The target is a DUF488 domain-containing protein from Methanobacteriaceae.

Target sequence: MTRKVFTIGHSNHPFSRFMELIQKQGVQMVVDVRTRPYSKYTPYFSKKPLEEGLKEYHLEYVYLGKKMGGKPDDPRFYHDGELLYHLIEDDAKYQEGLIQLLELAGDNQVVVMCSEEDPFHCHRHHLISQSLLKHGFSITHIRGNGDLEKVRSDYQARLF

The starting binder is a minibinder of 84 residues: MSFLAPIALRFIDFLLRQEGRHADALRAAQAALPFVLRQAKKQGLEQDPTIQKIIRELRRIIRKFKRAVRAARRAGLPPNSPSQ

Modelled complex:
């Protein structure tokens, strides 16, 4: 069982650049965690074109954004209009998605994907990576320039 | 073995903290149990005493949440209502 997960934000990368970034890490599967898996200005990152494009490179695509998305419509995750990630993490639907992600990541080399290039402005760092850390996974952010950033706990980051 | 028990115990802790929304909690428990069973088989842990205790606890939690959902339905309440 592998214990390592990558993350990436597709940004406005050309598809070839996105593929270069993830293939360098030996990724087998893209797990899409966008609440709305559509990209107006880079339509090749919309769900269906993306799945078809990945298939040409023998990469699997799994959509988990319904359960693990960062912009949920349900108002109970918000306080005074502010989204609180701990409320999402305490939700049973998110935990169902997390169970599936843990099994996929145990069986495959996975990259978790959202839109935002900067992971520190995205639920992929503050919600999903933190959940995976708690379950004993090692997480690395793939940055748009090719740099690899190993994830540390938000709690550990504050100890200094 | 080294990681399955801690992962499963974290899910049990999550489930035990659910004080409402029992239909949602039931679905999560019904996802967690097959996951533990599949991983136990893959890792040869089916006879591990800790894994066996975890499986029994997950089954107990599923029965608890099924009772809570049925009780809410009999009272005309939404399926995520707290149990009586």
């Amino acid at each position: 069982m592998t214990r390592k997960v990558f993350t990436i934000g597709h940004s406005n990368h050309p598809f070839s650049r996105f593929m270069e970034l993830i293939q360098k890490q030996g990724v087998q599967m893209v797990v899409d965690v966008r609440t709305r898996p559509y990209s107006k200005y880079t339509p090749y990152f919309s769900k269906k074109p993306l799945e078809e494009g990945l298939k040409e490179y023998h990469l699997e695509y799994v959509y988990l954004g319904k359960k693990m998305g960062g912009k949920p419509d349900d108002p109970r995750f918000y306080h005074d209009g502010e989204l609180l990630y701990h409320l999402i993490e305490d939700d049973a639907k998110y935990q169902e998605g997390l169970i599936q992600l843990l099994e996929l990541a145990g069986d495959n080399q996975v990259v978790v994907m959202c839109s935002e290039e900067d992971p520190f402005h995205c639920h992929r760092h503050h919600l999903i990576s933190q959940s995976l850390l708690k379950h004993g996974f090692s997480i690395t952010h793939i940055r748009g320039n090719g740099d690899l950033e190993k994830v540390r706990s938000d709690y550990q980051a504050r100890l200094f | 073995m080294s990681f399955l028990a801690p992962i499963a115990l974290r899910f049990i802790d999550f489930l035990l903290r659910q004080e409402g929304r029992h239909a949602d909690a039931l679905r999560a428990a019904q996802a967690a149990l097959p996951f533990v069973l599949r991983q136990a088989k893959k890792q040869g842990l089916e006879q591990d005493p800790t894994i066996q205790k975890i499986i029994r606890e997950l089954r107990r939690i599923i029965r608890k949440f099924k009772r809570a959902v049925r009780a809410a339905r009999r009272a005309g309440l939404p399926p995520n209502s707290p149990s009586q």

The structures and binding effects described here are computed, not measured, and any of them could be wrong.

The first variant carries three substitutions: isoleucine 7 to methionine, arginine 10 to lysine and aspartate 24 to asparagine. In the starting design, which serves as the first baseline, Ile7 and Arg10 lie on the binder's first helix. Ile7 rests against the target's His135, while Arg10 lies along the target's Lys134 and His135, close enough to Lys134 for their positive charges to oppose each other. Asp24, on the second helix, sits near the target's Asp91, another pairing of like charges. Together, the three substitutions are predicted to weaken binding to the target by a large margin, and the baseline stays as it is. The variant no longer settles into a reliable predicted position on the target, so no new contacts can be read for any of the three residues. Asparagine removes a negative charge from beside Asp91, which by itself might be expected to help, so charge at that position does not account for the loss. The trial cannot say which substitution is responsible.

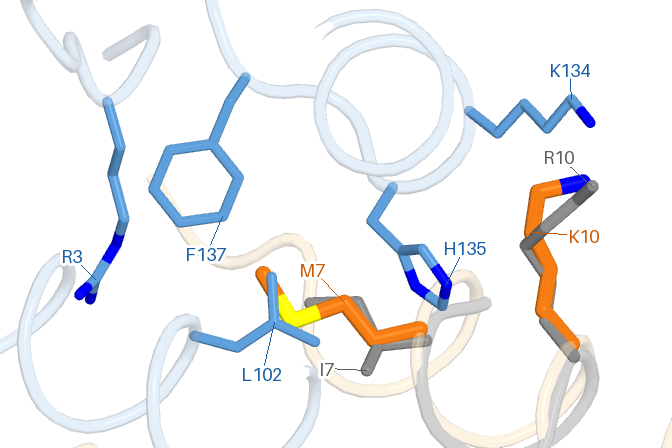
Close-up of isoleucine 7 to methionine and arginine 10 to lysine, with the old side chains in gray, the new ones in orange and the target's Arg3, Leu102, Lys134, His135 and Phe137 in blue. In every panel, a dashed line is a polar contact in that particular model; a bond that most other predictions lack is treated as absent in the text.

The next variant changes arginine 27 to glutamate. Arg27 is on the second helix, where it only grazes the target's Glu96. The predicted outcome of this substitution for engagement of the target is a loss, and arginine is retained. Glu27 forms a salt bridge with the target's Lys93 but also lies close to Glu96, whose charge it shares. Elsewhere, the binder's Asp24 is no longer near the target's Asp91. The new side chain therefore meets one favorable and one unfavorable charge, and the contacts alone do not show why the balance should be negative.

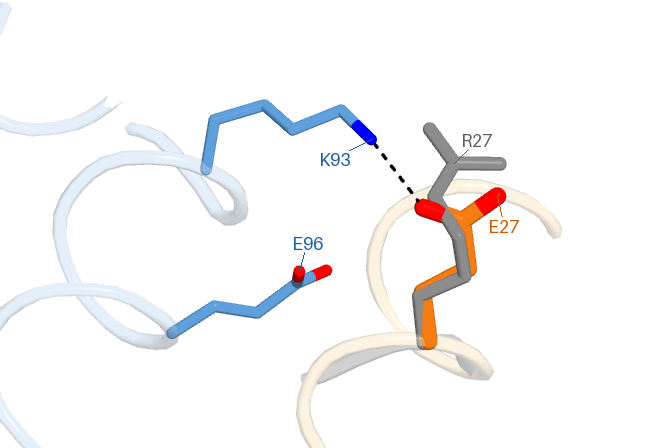
Close-up of arginine 27 to glutamate, with the target's Lys93 and Glu96.

Alanine 32 to leucine is a substitution further along the second helix. Ala32 is too short to do more than brush the target's Ile99. In our computational screen, the substitution is predicted to strengthen binding, and Leu32 enters the baseline. The leucine now lies firmly against Ile99. Phe11, on the first helix, also gains contact with the target's Leu98, while the binder's Ala28 loses its contact with the target's Ala92. The likely reason for the gain is that a larger nonpolar side chain covers more of a nonpolar target residue.

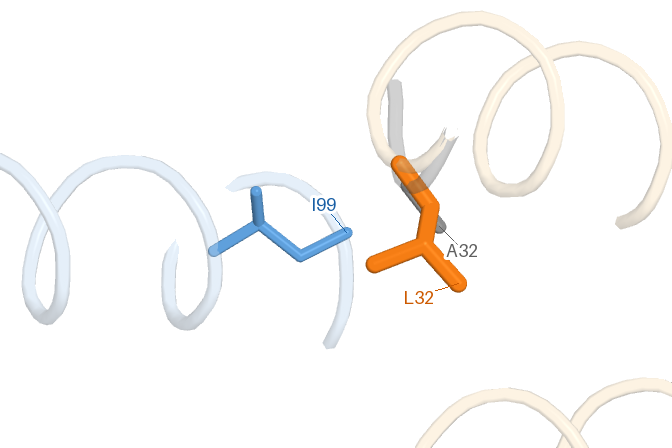
Close-up of alanine 32 to leucine, with the target's Ile99.

With Leu32 in place, the following variant returns to position 27 and changes arginine 27 to aspartate. In this baseline Arg27 makes a salt bridge with the target's Glu96, so the substitution removes an attractive pairing. Even so, it is predicted to strengthen binding to the target, and Asp27 is carried forward. The aspartate pairs with the target's Lys93 instead, and lies near Glu96 with the same charge. Nearby, the binder's Arg21 now rests against the target's Arg76, and Asp24 against Lys93. Asp27 has the same two charged neighbors that Glu27 has, yet the two variants fare differently. Aspartate is the shorter of the two, and they are tested in different baselines, so charge alone cannot be the explanation.

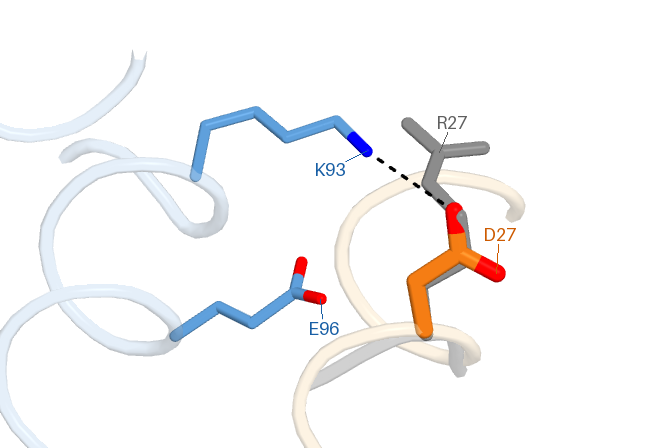
Close-up of arginine 27 to aspartate, with the target's Lys93 and Glu96.

Isoleucine 7 to leucine alters the first helix at a residue that rests against the target's His135. The predicted outcome of this substitution for engagement of the target is a loss, so Ile7 stays. Leu7 keeps the contact with His135 and adds one with the target's Leu102. The two side chains are equally nonpolar and contain the same number of atoms, differing only in where they branch. The position may therefore be sensitive to shape, but the contacts, which if anything increase, do not explain the result.

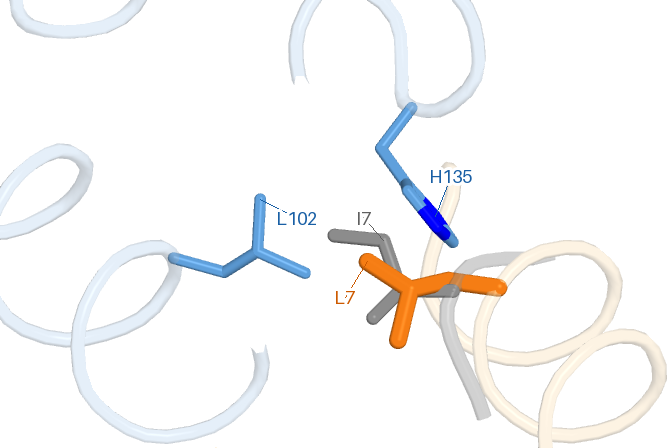
Close-up of isoleucine 7 to leucine, with the target's Leu102 and His135.

Proline 6 to arginine falls near the start of the first helix, at a residue with no steady contact with the target. In our computational screen, the substitution is predicted to leave binding about unchanged, and proline is kept. Arg6 does not reach the target either. The binder's Phe3 does shift, gaining contact with the target's His135, Gly136 and Phe137, but this brings no predicted benefit. A side chain that points away from the target has little direct means of affecting binding, which fits the flat result.

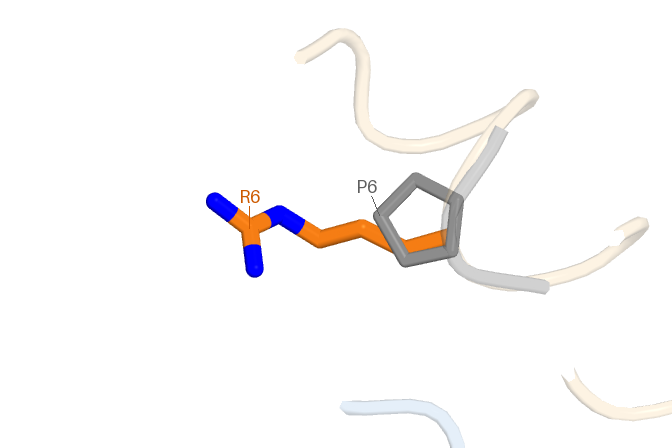
Close-up of proline 6 to arginine, where no target residue is close enough to be drawn.

The next variant changes phenylalanine 35 to alanine. Phe35 is on the second helix, where its aromatic ring lies against the target's Ile99 and Glu103. The substitution is predicted to weaken binding to the target by a large margin, and the phenylalanine remains. The variant has no dependable predicted placement on the target, so no contacts can be assigned to Ala35. Alanine removes nearly all of the nonpolar surface that phenylalanine offers to Ile99, which is probably why the interface suffers.

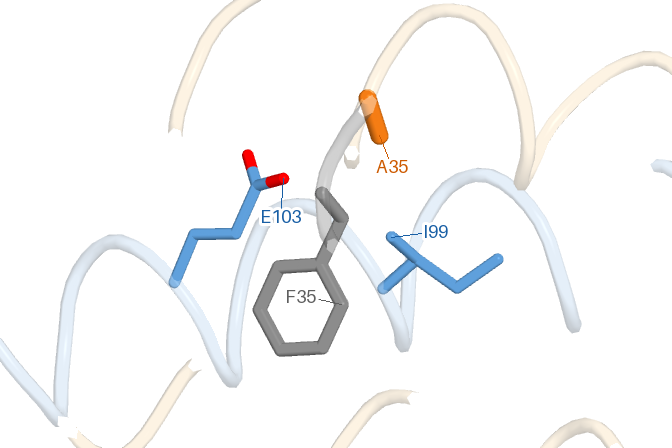
Close-up of phenylalanine 35 to alanine, with the target's Ile99 and Glu103.

Phenylalanine 35 to histidine tests the same position with a side chain that is still a ring, but a smaller and more polar one. The residue it replaces makes the same contacts with the target's Ile99 and Glu103 as before. The predicted outcome of this substitution for engagement of the target is a large loss, and the baseline again keeps Phe35. Here too the binder's placement becomes unreliable, leaving no contacts to describe. Being aromatic is apparently not enough; the polarity of histidine probably makes it a poor partner for Ile99.

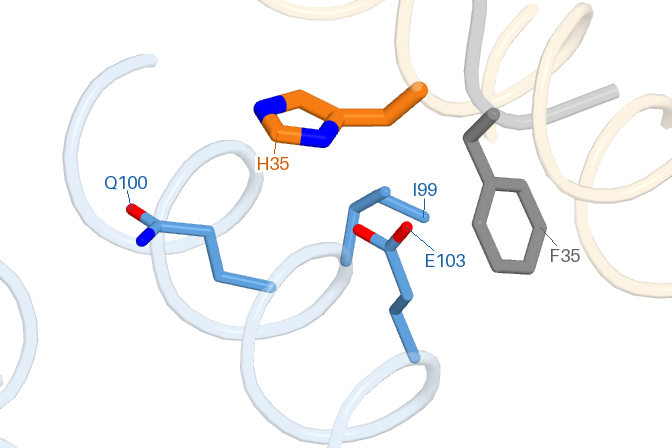
Close-up of phenylalanine 35 to histidine, with the target's Ile99, Gln100 and Glu103.

Phenylalanine 3 to alanine trims a large side chain near the binder's amino terminus. Phe3 has only slight contact with the target's Met1, Thr2 and Arg3. In our computational screen, the substitution is predicted to leave binding about unchanged, and Phe3 is retained. Ala3 has no steady contact with the target. The original contacts are so light that removing them probably costs little, despite the size of the ring.

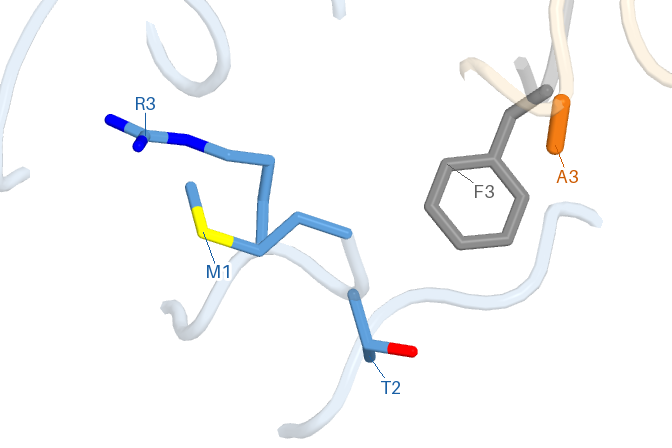
Close-up of phenylalanine 3 to alanine, with the target's Met1, Thr2 and Arg3.

Phenylalanine 14 to aspartate replaces an aromatic residue on the first helix with an acidic one. Phe14 lies against the target's Asp90, Asp91, Ala92 and Gln95. The substitution is predicted to weaken binding to the target by a large margin, and Phe14 stays. The variant does not hold a trustworthy predicted position, so the contacts of Asp14 are unknown. The change removes a broad nonpolar surface and introduces a negative charge where the target already has two aspartates. Either effect could contribute to the loss, and the trial does not separate them.

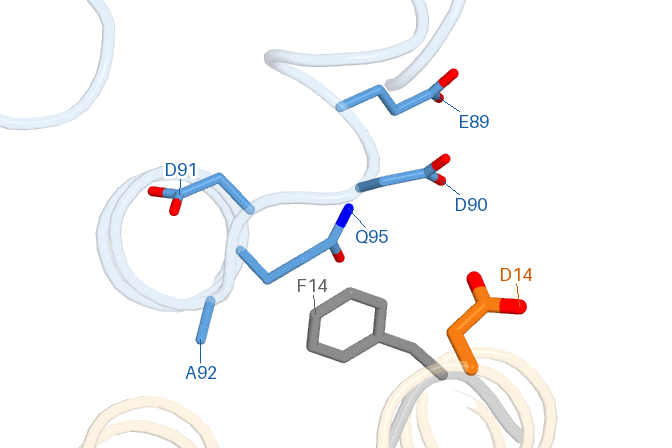
Close-up of phenylalanine 14 to aspartate, with the variant laid onto the earlier design's pose and the target's Glu89, Asp90, Asp91, Ala92 and Gln95.

Phenylalanine 35 to methionine comes back to the second helix, where the ring still covers the target's Ile99 and Glu103. The predicted outcome of this substitution for engagement of the target is an improvement, and Met35 joins the baseline. The methionine touches the same two target residues. In addition, the binder's Gln39 now forms hydrogen bonds with the target's Glu103 and Asp107. Methionine is long and nonpolar, so it can plausibly preserve the cover over Ile99 that alanine is too small, and histidine too polar, to provide.

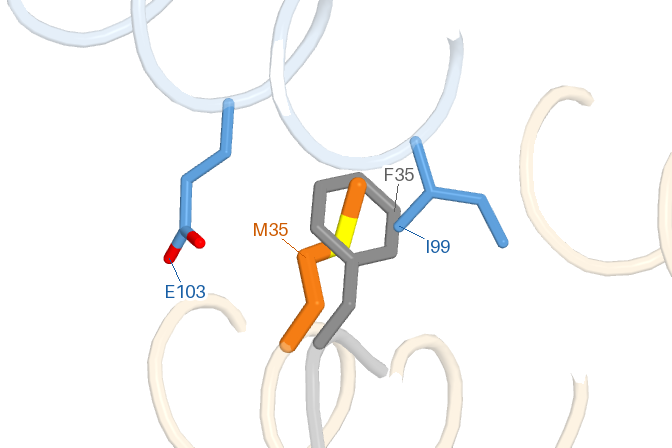
Close-up of phenylalanine 35 to methionine, with the target's Ile99 and Glu103.

Alanine 25 to serine is a small change on the second helix, at a residue in light contact with the target's Ala92. In our computational screen, the substitution is predicted to leave binding about unchanged, and the alanine is kept. Ser25 has the same light contact with Ala92. Serine is only slightly larger than alanine, and its hydroxyl group finds no partner on the target, so little changes at the interface.

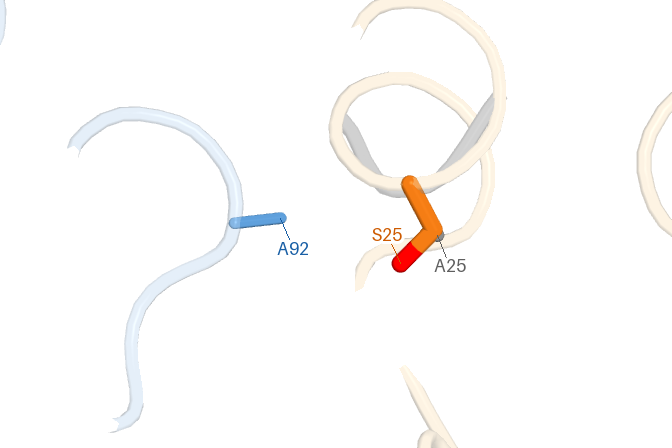
Close-up of alanine 25 to serine, with the target's Ala92.

Phenylalanine 11 to leucine reduces an aromatic residue in the middle of the first helix. Phe11 reaches the target's Leu98, Ile99, Leu102 and His135. The substitution is predicted to weaken binding to the target by a large margin, and Phe11 remains in the baseline. Leu11 still touches Ile99 and His135 but loses both target leucines. Since leucine is also nonpolar, the likely problem is size: it is too small to span the patch that phenylalanine covers.

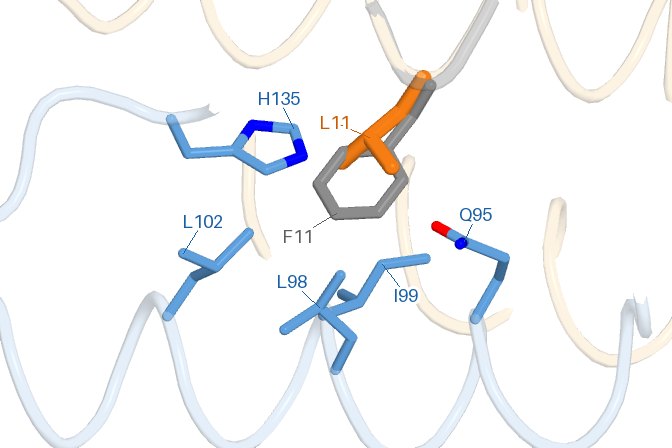
Close-up of phenylalanine 11 to leucine, with the target's Gln95, Leu98, Ile99, Leu102 and His135.

The following variant combines phenylalanine 3 to methionine, leucine 16 to arginine and proline 34 to glycine. Phe3 lightly touches the target's Met1 and Arg3, whereas Leu16, on the first helix, and Pro34, on the second, have no steady contact with the target. The predicted outcome of these substitutions for engagement of the target is an improvement, and all three are carried forward. Met3 has a light contact with the target's His135, and neither Arg16 nor Gly34 reaches the target. The contacts do not explain the gain. It may arise within the binder itself, but no variant tests the three changes separately, so none can be credited.

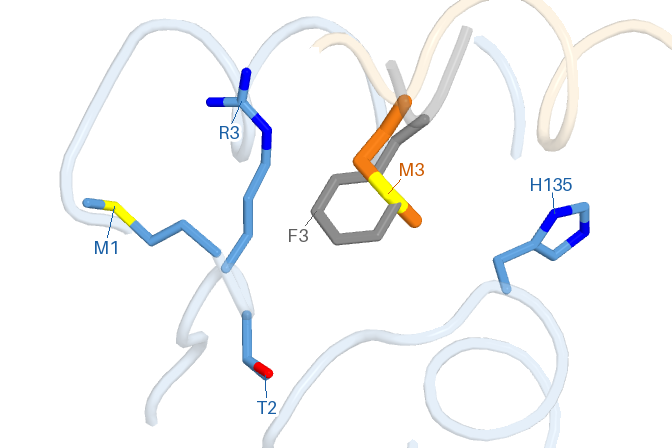
Close-up of phenylalanine 3 to methionine, with the target's Met1, Thr2, Arg3 and His135.

Another triple variant changes arginine 10 to methionine, aspartate 24 to valine and alanine 31 to glutamine. In the baseline, the side chain of Arg10 hydrogen-bonds to the backbone of the target's Lys134 and lies against Lys134 and His135. Asp24 is near the target's Asp91, and Ala31 lightly touches Glu96 and Ile99. In our computational screen, this combination is predicted to weaken binding by a large margin, and none of it is kept. Met10 still covers Lys134 and His135 but has no hydrogen bond. Val24 gains contact with the target's Ala92, and Gln31 sits more fully against Glu96 and Ile99. The salt bridge between the binder's Asp27 and the target's Lys93 disappears, which may contribute to the loss, though the share of each substitution remains unknown.

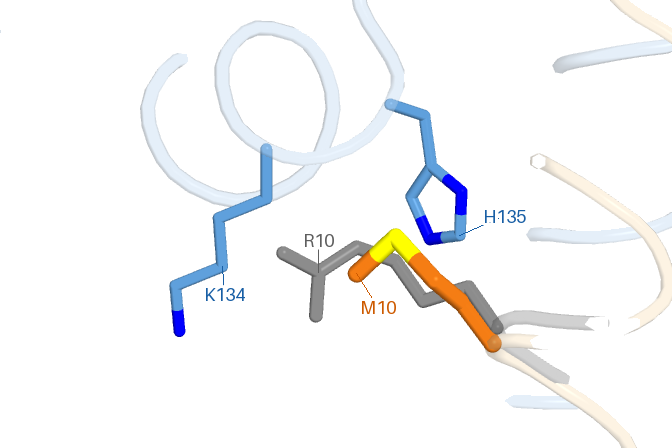
Close-up of arginine 10 to methionine, with the target's Lys134 and His135.

Alanine 28 to glutamate places a longer, acidic side chain on the second helix, where Ala28 sits against the target's Glu96. The substitution is predicted to weaken binding to the target by a large margin, and Ala28 is retained. No reliable placement emerges for the variant, and so no contacts for Glu28. The probable reason is charge, since a glutamate here would bring a second negative group towards Glu96.

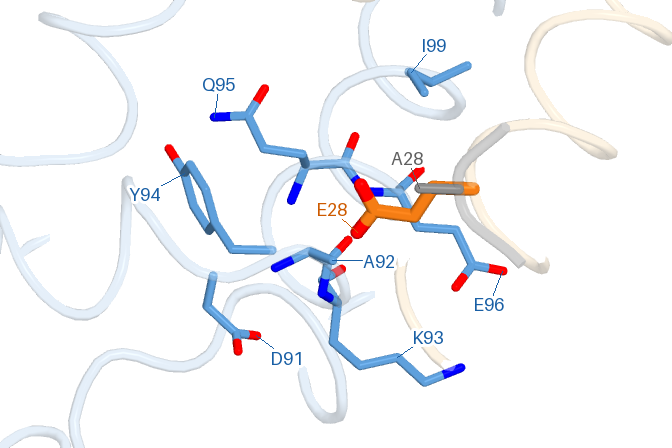
Close-up of alanine 28 to glutamate, with the variant laid onto the earlier design's pose and the target's Asp91, Ala92, Lys93, Tyr94, Gln95, Glu96 and Ile99.

Arginine 10 to valine tests position 10 alone. The arginine it replaces hydrogen-bonds to the backbone of the target's Lys134 and lies against Lys134 and His135. The predicted outcome of this substitution for engagement of the target is no real change, and the arginine stays. Val10 touches only His135. The loss of the hydrogen bond may be offset by the removal of a positive charge from beside Lys134, although this is only an inference.

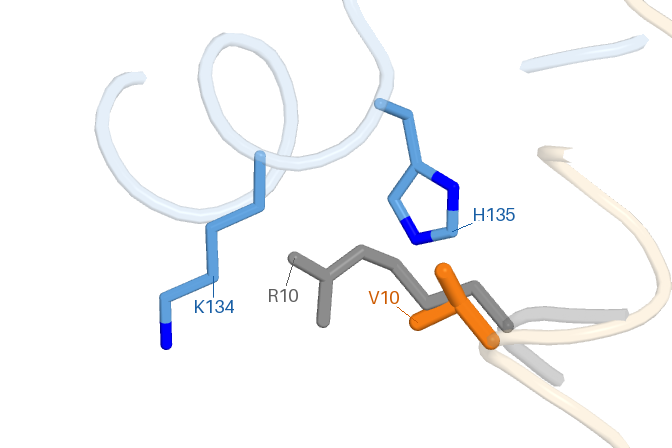
Close-up of arginine 10 to valine, with the target's Lys134 and His135.

Alanine 28 to leucine enlarges the residue beside the target's Glu96 without adding charge. In our computational screen, the substitution is predicted to leave binding about unchanged, and alanine is kept. Leu28 reaches the target's Ala92, Gln95, Glu96 and Ile99. Other binder residues gain contacts too: Met3 with Arg3, Phe11 with Gln95, and Ala31 with Glu96. That so much added contact brings no predicted gain is not explained by the contacts themselves.

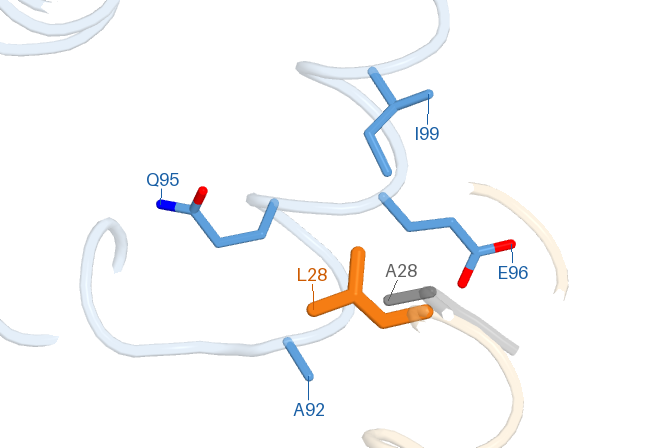
Close-up of alanine 28 to leucine, with the target's Ala92, Gln95, Glu96 and Ile99.

The best design overall is therefore the baseline that carries methionine 3, arginine 16, aspartate 27, leucine 32, glycine 34 and methionine 35, and its predicted binding is far stronger than that of the starting design: MSMLAPIALRFIDFLRRQEGRHADALDAAQALLGMVLRQAKKQGLEQDPTIQKIIRELRRIIRKFKRAVRAARRAGLPPNSPSQ

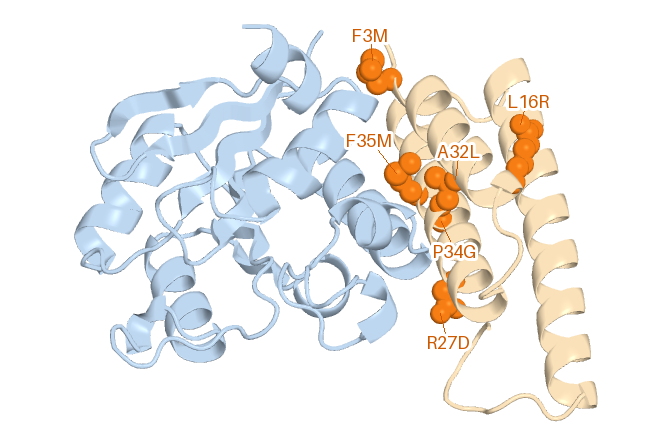
The whole final complex, with the target in pale blue, the binder in pale orange and the side chains that differ from the start shown as orange spheres.

Taken together, the predictions favor a binder that presents two helices with a nonpolar center and charged or polar groups matched to the target around it. On the first helix, Phe11 covers the target's Leu98, Ile99, Leu102 and His135, and Phe14 covers Asp90, Ala92 and Gln95. Position 11 favors a large aromatic side chain, since leucine is predicted to be much worse. At position 14 only aspartate is tried, so the evidence there is against an acidic residue rather than for phenylalanine above all others. On the second helix, Leu32 and Met35 meet Ile99, and Met35 also touches Glu103. Position 32 gains from leucine over alanine. Position 35 needs a side chain that is both sizable and nonpolar: methionine is preferred to phenylalanine, and alanine and histidine are both strongly disfavored.

The charged partners call for more care. Asp27 pairs with the target's Lys93 and is favored over arginine, but glutamate, tried before Leu32 is present, is predicted to be a loss. Arg38 and Lys42 form salt bridges with the target's Glu103 and Asp107, and Gln39 hydrogen-bonds to both. These residues suit an acidic stretch of the target, though no variant tests them directly. The clearest warning is against adding negative charge near the target's own acidic residues, as the glutamate at position 28 and the aspartate at position 14 suggest.

Other positions are more tolerant, or less well understood. Position 28 accepts alanine or leucine, position 25 alanine or serine, and position 10 arginine or valine. At position 7, isoleucine is favored over leucine for reasons the contacts do not reveal. Asp24 is replaced only in combinations that lose, so its own role is unresolved. The gain that comes with Met3, Arg16 and Gly34 likewise belongs to the three together, and is best treated as a joint result until each is tested alone.